The target is the XisI protein from Cyanobacteriota: MAVNPNDVQIQVPPTKCDRYRQVVMQFLKQFVGYSGDREEIETQQIFDLQTDRYLILSLGWRGQERVYVALIHLDIQDEKVWIQRNQTESQIEEELIALGIPQEDIVRGLIPPEYRVLAGFNSST

The starting binder is a nanobody, numbered sequentially along its chain: QVQLVETGGGLVQAGGSLRLSCAASGNISSMEVTGWYRQAPGKQRELVAAIYGDGSTGYADSVQGRFTISRDNAKNAVYLQMNSLTPEDTAVYFCNALKETRNPRIDLASYWGQGTQVTVSS

This is the structural model for those sequences.
Amino acid sequence: MAVNPNDVQIQVPPTKCDRYRQVVMQFLKQFVGYSGDREEIETQQIFDLQTDRYLILSLGWRGQERVYVALIHLDIQDEKVWIQRNQTESQIEEELIALGIPQEDIVRGLIPPEYRVLAGFNSST
Amino acid sequence: QVQLVETGGGLVQAGGSLRLSCAASGNISSMEVTGWYRQAPGKQRELVAAIYGDGSTGYADSVQGRFTISRDNAKNAVYLQMNSLTPEDTAVYFCNALKETRNPRIDLASYWGQGTQVTVSS
């Protein structure tokens, strides 16, 4: 009987999406302390690699005012990075390009599909 | 509130050129996208050109290579240069601008101009 075949190392090259996951997470981690000078407001990083949903949330209380804001929401879908929300001053598209994501693989999710078609992006279901 | 006013329409001979202007009362540089739609008699309105917040542009196949969209942030305006016009370009042209808002009920506001008529005679 063969001993455990799982002891054999198998080299699998990183996919395009594996690279994009690393870039997206690297980019988003810079926002860890975005609201962190107030202990009543926290920043949550929600990275779901199973569905490729990547969020930075700001939530808590300012007095009696409820703070609940999706600061950034990025998805990876159809081998592209979708910018679904940006409530920061960051130029997310330019920063992702600088980190190695080609402009043609960055989609502005907060515009109507007909405008996305004119930009040359394939429709996504 | 942002108001958009189109100017520059009129009558032109086939093969000619026109330049449409879309002047904004608000900050045009803050728009996610600004575009030009057209509607010919008896047809549905169609998007023909767009300029995005990063300055990139896109065009419908029917106008690619003949129309050029541009933005002048200092003048708070978007332009459509239309060259090599044909009678099939005859339509009312509308400016549309979309802005991300901080309103929790509406994440993207849409603003429309009143339209300007372009008529291309043979």

All structures and effects on binding described here are computed predictions, not measurements.

## Mutant 1: E32Y

The template, meaning the best design so far, is initially the starting nanobody. Its Glu32, in CDR1, only grazes the target's Arg108 and Ile111. With E32Y, predicted affinity stays about where it was, so the template stands. Tyr32 packs on the target's Leu110 and Ile111, but the pose shifts and the binder's Tyr52 trades packing on Tyr115 and Ala119 for Arg108 and Phe121. Gains and losses may cancel.

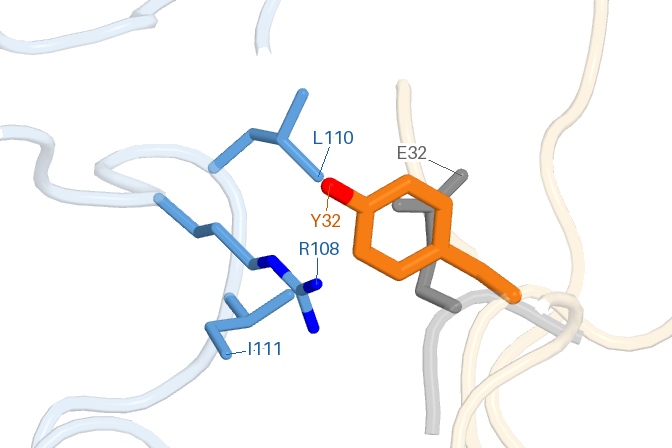
E32Y near the target's Arg108, Leu110 and Ile111, with the old side chain gray, the new one orange and target residues blue. Here and below, any dashes link polar atoms that lie close in one sampled model; some don't hold up in repeat predictions, and the text doesn't count them.

## Mutant 2: G35Q+Y52M+D54P+L108R

In CDR2, Tyr52 packs on the target's Ile111, Tyr115 and Ala119, hydrogen-bonding to the backbone of the latter two. Asp54 salt-bridges to the target's Arg108 and hydrogen-bonds to Gln103, but lies near the like-charged Glu93. Gly35 in CDR1 skims the target's Tyr115, and Leu108 in CDR3 rests on its Leu110.

These replacements leave the predicted hold far looser and are dropped. No reliable pose emerges, and the blame cannot be divided among them.

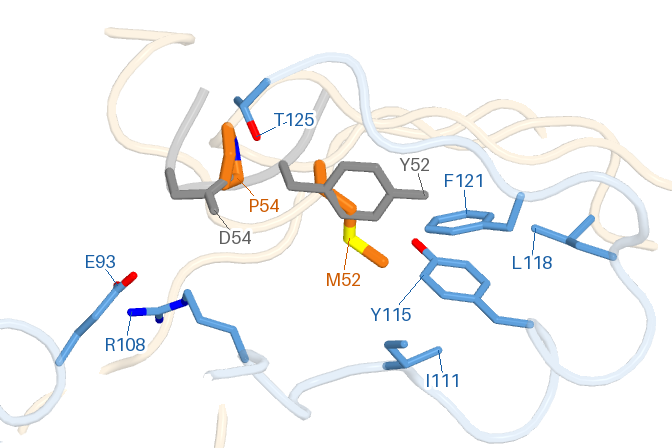
Y52M and D54P, with target residues including Glu93, Arg108, Ile111 and Tyr115.

## Mutant 3: Y52W

This replacement changes only Tyr52, the ring against the target's Ile111, Tyr115 and Ala119. The mutant is predicted to bind more strongly and becomes the template.

Trp52 keeps the packing without the backbone hydrogen bonds, suggesting that a broad nonpolar face matters more here than a hydroxyl. The backbones of the binder's Gly35 and Pro104 gain hydrogen bonds to the target's Tyr115 and Arg85, respectively. Asp54 also loses both its Gln103 bond and its unfavorable closeness to Glu93.

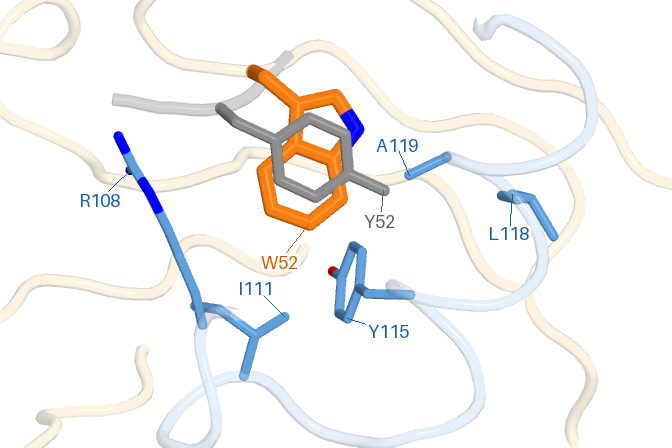
Y52W beside the target's Ile111, Tyr115 and Ala119.

## Mutant 4: D54R

The binder's Asp54 now has no steady partner. For D54R, predicted affinity roughly matches the template, which is retained. Arg54 merely brushes the target's Gln103, while Trp52 swaps Ile111 for Leu118. The reversed charge finds no salt bridge in this setting, which may be why it adds nothing.

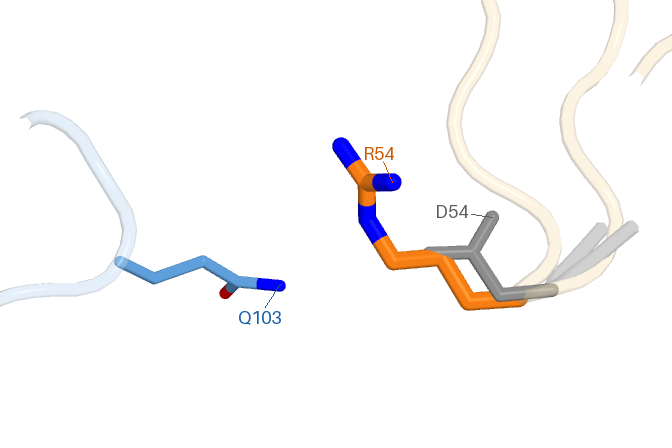
D54R near the target's Gln103.

## Mutant 5: D107L

Asp107, in CDR3, salt-bridges to the target's Arg85 and packs on Leu110. Should the binder carry D107L, its affinity is expected to hold about steady, so Asp107 stays.

Leu107 keeps the Leu110 contact, and the binder's Leu108 gains the target's Pro112. The salt bridge disappears, along with CDR3 hydrogen bonds to the target's Arg85, Gln87 and Thr88. Nonpolar packing perhaps offsets the polar losses.

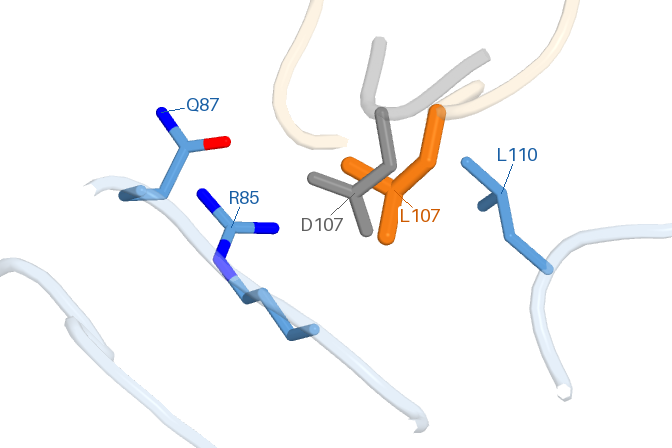
D107L with the target's Arg85, Gln87 and Leu110.

## Mutant 6: Y59T+L98M+T101K+D107S

Tyr59, in CDR2, lightly touches the target's Leu118 and Phe121. In CDR3, Leu98 packs on the target's Pro112 and Tyr115, the Thr101 backbone bonds to Gln87, and Asp107 pairs with Arg85.

With this set, predicted affinity falls sharply and the template is kept. The binder has no dependable placement. Disturbing several CDR3 contacts at once may be responsible, but no replacement is isolated.

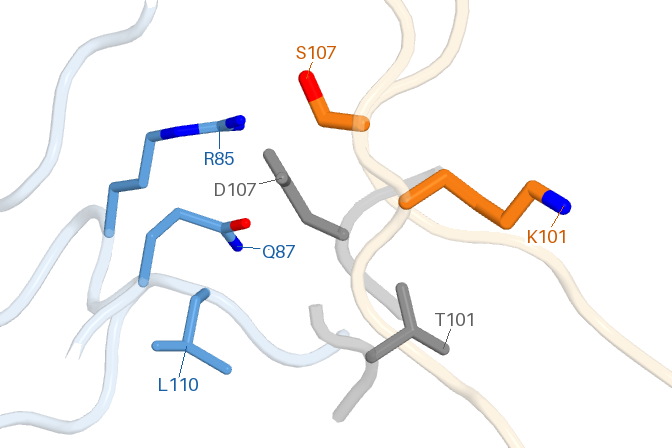
D107S and T101K near the target's Arg85, Gln87 and Leu110.

## Mutant 7: V33I+G58V+T101V+R102F

Val33 in CDR1 packs on the target's Tyr115, and Gly58 in CDR2 skirts Leu118 and Asn122. The binder's Thr101 bonds through its backbone to Gln87, while Arg102 bonds to the target's Thr88 backbone and lies against Glu89.

The combination leaves the modelled hold much looser and is discarded. With no trustworthy pose, the cause is open: added bulk could crowd the interface, and phenylalanine cannot supply arginine's side-chain hydrogen bond.

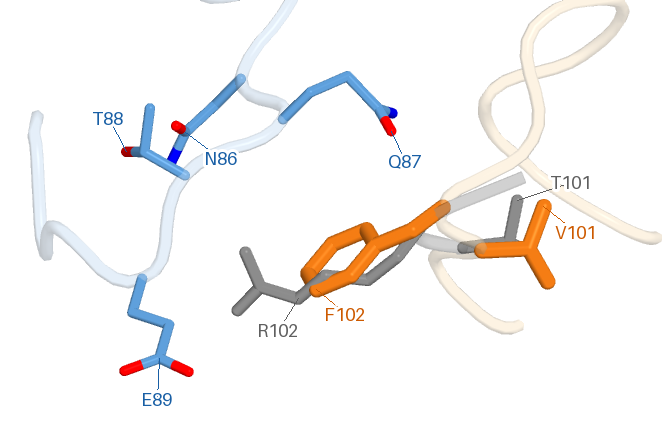
R102F and T101V beside the target's Asn86, Gln87, Thr88 and Glu89.

## Mutant 8: Y59F

The binder's Tyr59 has only glancing contact with the target's Leu118 and Phe121. Y59F seems, in the prediction, to bind about as strongly as the template and is not adopted. Phe59 still grazes Leu118, so the hydroxyl apparently contributes little.

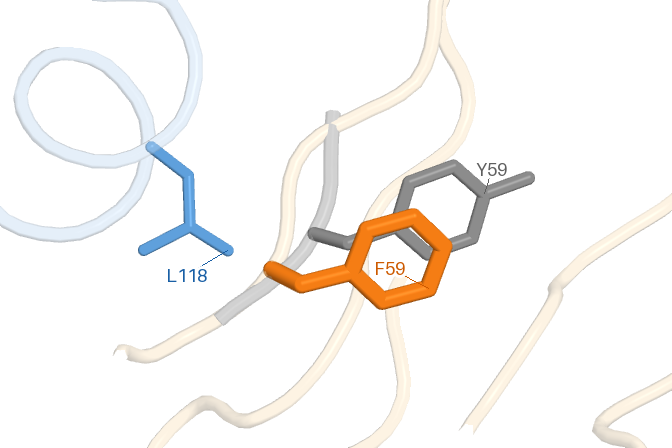
Y59F near the target's Leu118.

## Mutant 9: Y59W

The same Tyr59, at the fringe of the target's Leu118 and Phe121, receives a larger ring. Computed affinity is about level with the template, which stays. Trp59 also just reaches Leu118, suggesting that extra surface here finds little to pack against.

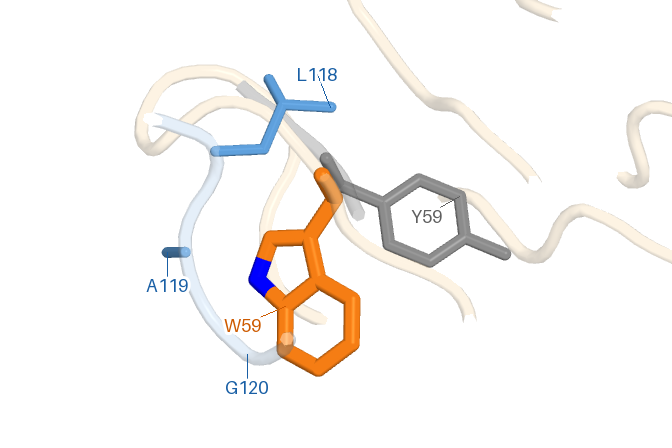
Y59W with the target's Leu118, Ala119 and Gly120.

## Mutant 10: L98A

Leu98, in CDR3, lies against the target's Pro112 and Tyr115. Should the binder carry L98A, its affinity is predicted to fall steeply, so leucine is kept.

No convincing pose remains. Because this replacement stands alone, the loss can be assigned to position 98. Alanine is probably too short to cover the two target rings, and leucine may also support the shape of CDR3.

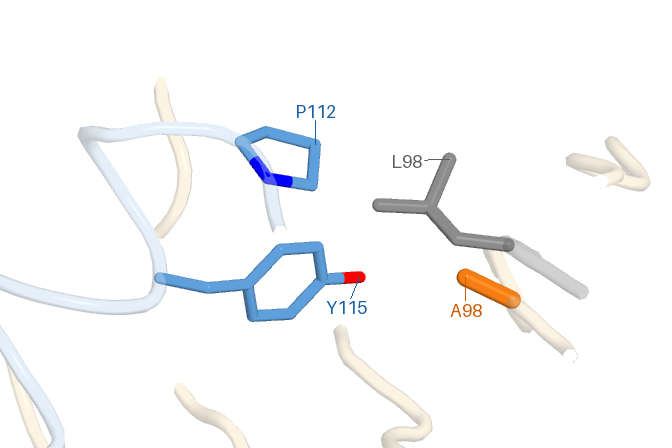
L98A beside the target's Pro112 and Tyr115.

## Mutant 11: W52F+D54R+R102K+N103D

The binder's Trp52 packs on the target's Ile111, Tyr115 and Ala119, while Asp54 lacks a steady contact. In CDR3, Arg102 engages the target's Thr88 backbone and Glu89, and Asn103 brushes Arg85 and Gln87. With these replacements, predicted affinity rises, and all four enter the template.

Phe52 preserves the packing. Arg54 salt-bridges to the target's Glu93 and packs on Gln103, Lys102 bonds to the Asn86 backbone, and Asp103 only skims Gln87. The binder's Leu108 also gains Pro112. The salt bridge plausibly helps, but D54R alone made little difference, so any benefit seems to depend on its companions.

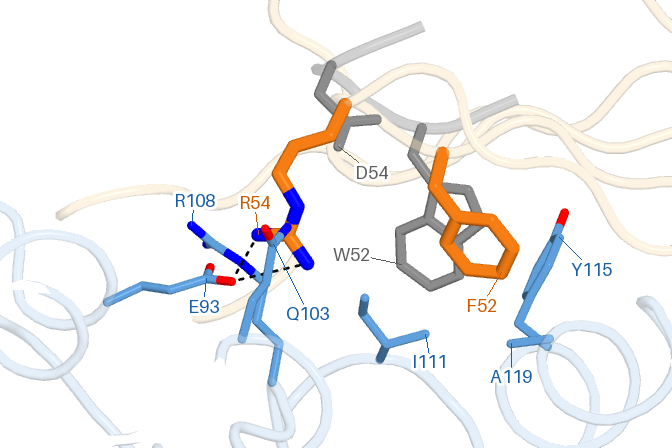
W52F and D54R with the target's Glu93, Gln103, Arg108, Ile111, Tyr115 and Ala119.

## Mutant 12: F52Y+E100I+T101L

Phe52 covers the target's Ile111, Tyr115 and Ala119. In CDR3, Glu100 packs on the target's Leu110 and Thr101 lightly meets Gln87. The replacements leave the predicted hold looser and are not kept.

Tyr52 hydrogen-bonds to the target's Tyr115 backbone but loses the packing. Ile100 still meets Leu110, and the Leu101 backbone bonds to Gln87, while the binder's Leu108 leaves Leu110 and Pro112. Lost nonpolar contact may outweigh the new bonds. That fits the Y52W result, though tyrosine is not isolated here.

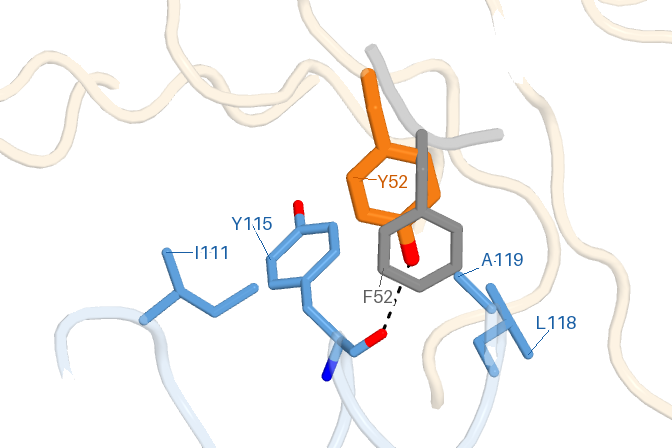
F52Y near the target's Ile111, Tyr115, Leu118 and Ala119.

## Mutant 13: G53S+Y59Q+I106N

Gly53 in CDR2 and Ile106 in CDR3 have no stable target contacts, and Tyr59 grazes the target's Leu118. The mutant is predicted to bind more strongly and becomes the template.

Ser53 just reaches the target's Arg108, Gln59 still grazes Leu118, and Asn106 has no steady partner. These contacts do not explain the gain, and no single replacement can be credited.

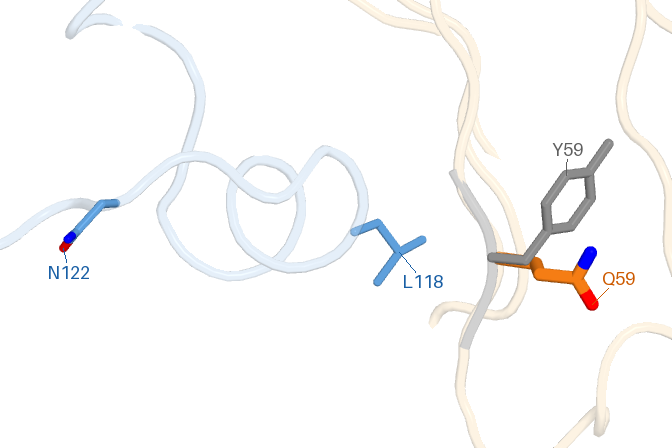
Y59Q near the target's Leu118 and Asn122.

## Mutant 14: T34V

Thr34, in CDR1, has only marginal contact with the target's Tyr115. For T34V, predicted affinity about matches the template, which is unchanged. Valine, similar in shape but nonpolar, remains just as marginal. The binder's Pro104 loses its packing on the target's Val69, at no evident cost.

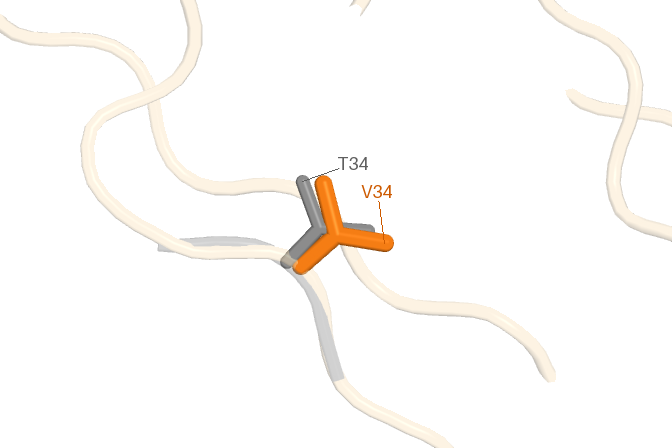
T34V, with no target residue close enough to be drawn.

## Mutant 15: T34I

Thr34, at the edge of the target's Tyr115, now gives way to a longer side chain. Should the binder carry T34I, its affinity is expected to stay much the same, so threonine remains. Ile34 gets no better purchase on Tyr115, and the Pro104 contact with Val69 again goes. This side chain probably has little role at the interface.

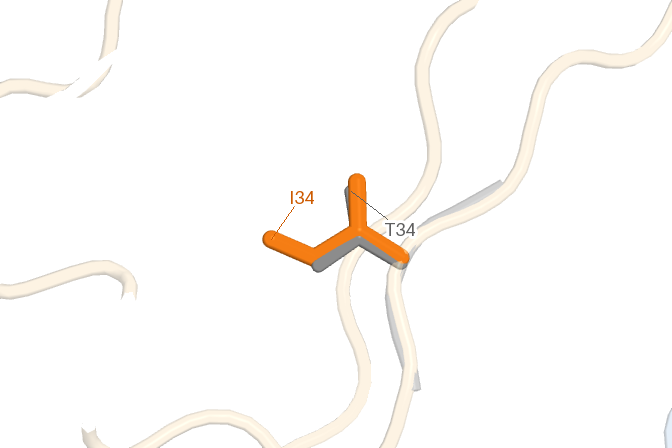
T34I, with no target residue near enough to appear.

## Mutant 16: R54F

The binder's Arg54 salt-bridges to the target's Glu93 and Glu94 and packs on Gln103. With R54F, predicted affinity falls, and arginine is retained.

Phe54 packs on the target's Glu93 and Arg108 but cannot pair with a charge, and the binder's Lys102 loses its packing on Gln87. In this template, where position 54 reaches the acidic helix, positive charge appears more useful than a ring.

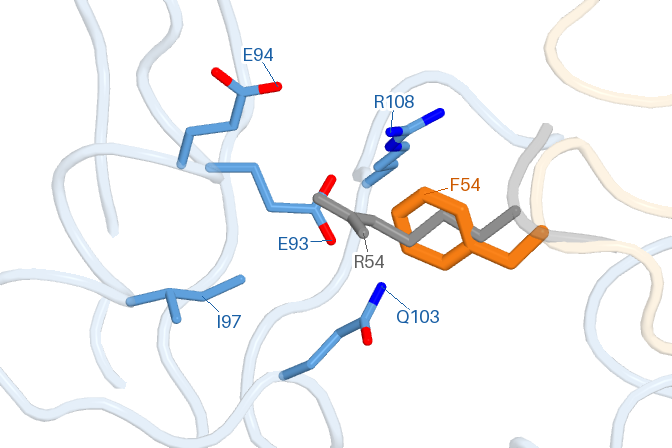
R54F among the target's Glu93, Glu94, Ile97, Gln103 and Arg108.

## Mutant 17: F52L+T57S+G58A+D107L

In CDR2, Phe52 packs on the target's Ile111, Tyr115 and Ala119, while Thr57 and Gly58 skim Leu118. The binder's Asp107 pairs with Arg85 and touches Leu110. This set leaves the predicted hold far looser and is dropped.

Leu52 meets the target's Phe121 instead, Ser57 loses contact, Ala58 packs on Leu118 and Ala119, and Leu107 lies against Arg85 without a salt bridge. The binder's Glu100 gains bonds to Asn86 and Gln87, but Lys102 loses its bonds to the target backbone and Arg54 loses Glu94. D107L alone was tolerated in an earlier template, so losing the ring at 52 is a plausible, unproven cause.

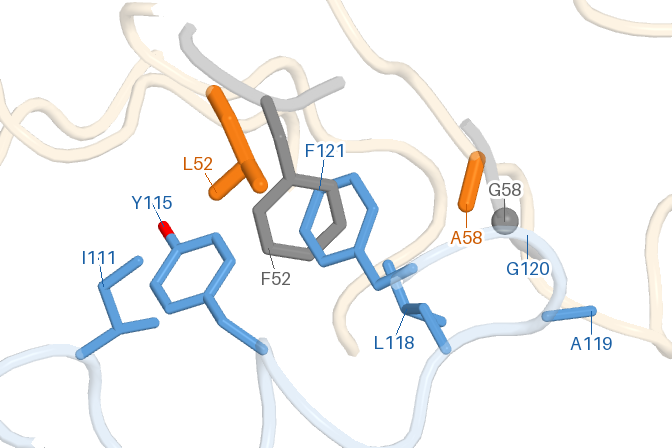
F52L and G58A with target residues including Ile111, Tyr115, Leu118, Ala119 and Phe121.

## The resulting design

The best design is mutant 13, which differs from the start by Y52F+G53S+D54R+Y59Q+R102K+N103D+I106N. It is predicted to bind far better than the starting nanobody, with moderate confidence in the modelled interface.

Its sequence is: QVQLVETGGGLVQAGGSLRLSCAASGNISSMEVTGWYRQAPGKQRELVAAIFSRGSTGQADSVQGRFTISRDNAKNAVYLQMNSLTPEDTAVYFCNALKETKDPRNDLASYWGQGTQVTVSS

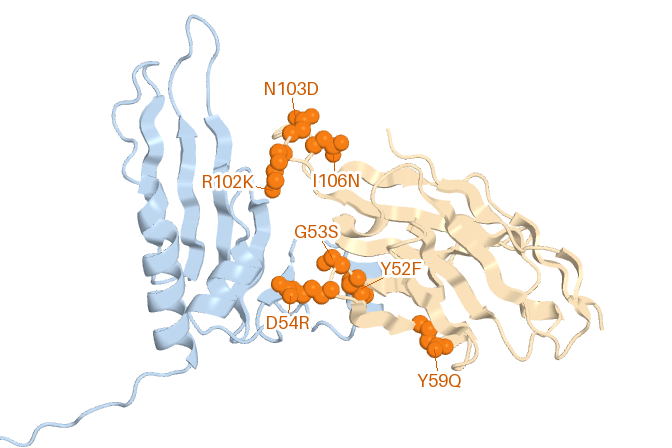
The whole final complex, with the target pale blue, the binder pale orange and side chains that differ from the start as orange spheres.

## What the target wants

The predictions favor a largely nonpolar cradle around the target's Tyr115. The binder's Val33, Ala50, Phe52 and Leu98 pack on it, as do framework residues Tyr37 and Leu47, while Asn96 supplies a hydrogen bond. Position 98 appears to need leucine's bulk. Position 52 does best with phenylalanine or tryptophan across the target's Ile111, Tyr115 and Ala119. The binder's Glu100 and Leu108 extend the packing over Leu110.

Around this core, the models favor complementary polar groups. The binder's Arg54 pairs with Glu93 and Glu94, although its value depends on context, and Glu32 pairs with the target's Arg108. CDR3 hydrogen-bonds along the target's Arg85 to Thr88 through Lys102 and the backbones of Thr101 and Pro104. The binder's Asp107 pairs with Arg85, but that bridge was dispensable when tested alone.

The predictions argue against trimming Leu98 to alanine or exchanging Arg54 for phenylalanine. They also caution against methionine or leucine at 52, though both were tried only alongside other replacements. Extra nonpolar surface at binder positions 32, 34 and 59 brings no predicted gain.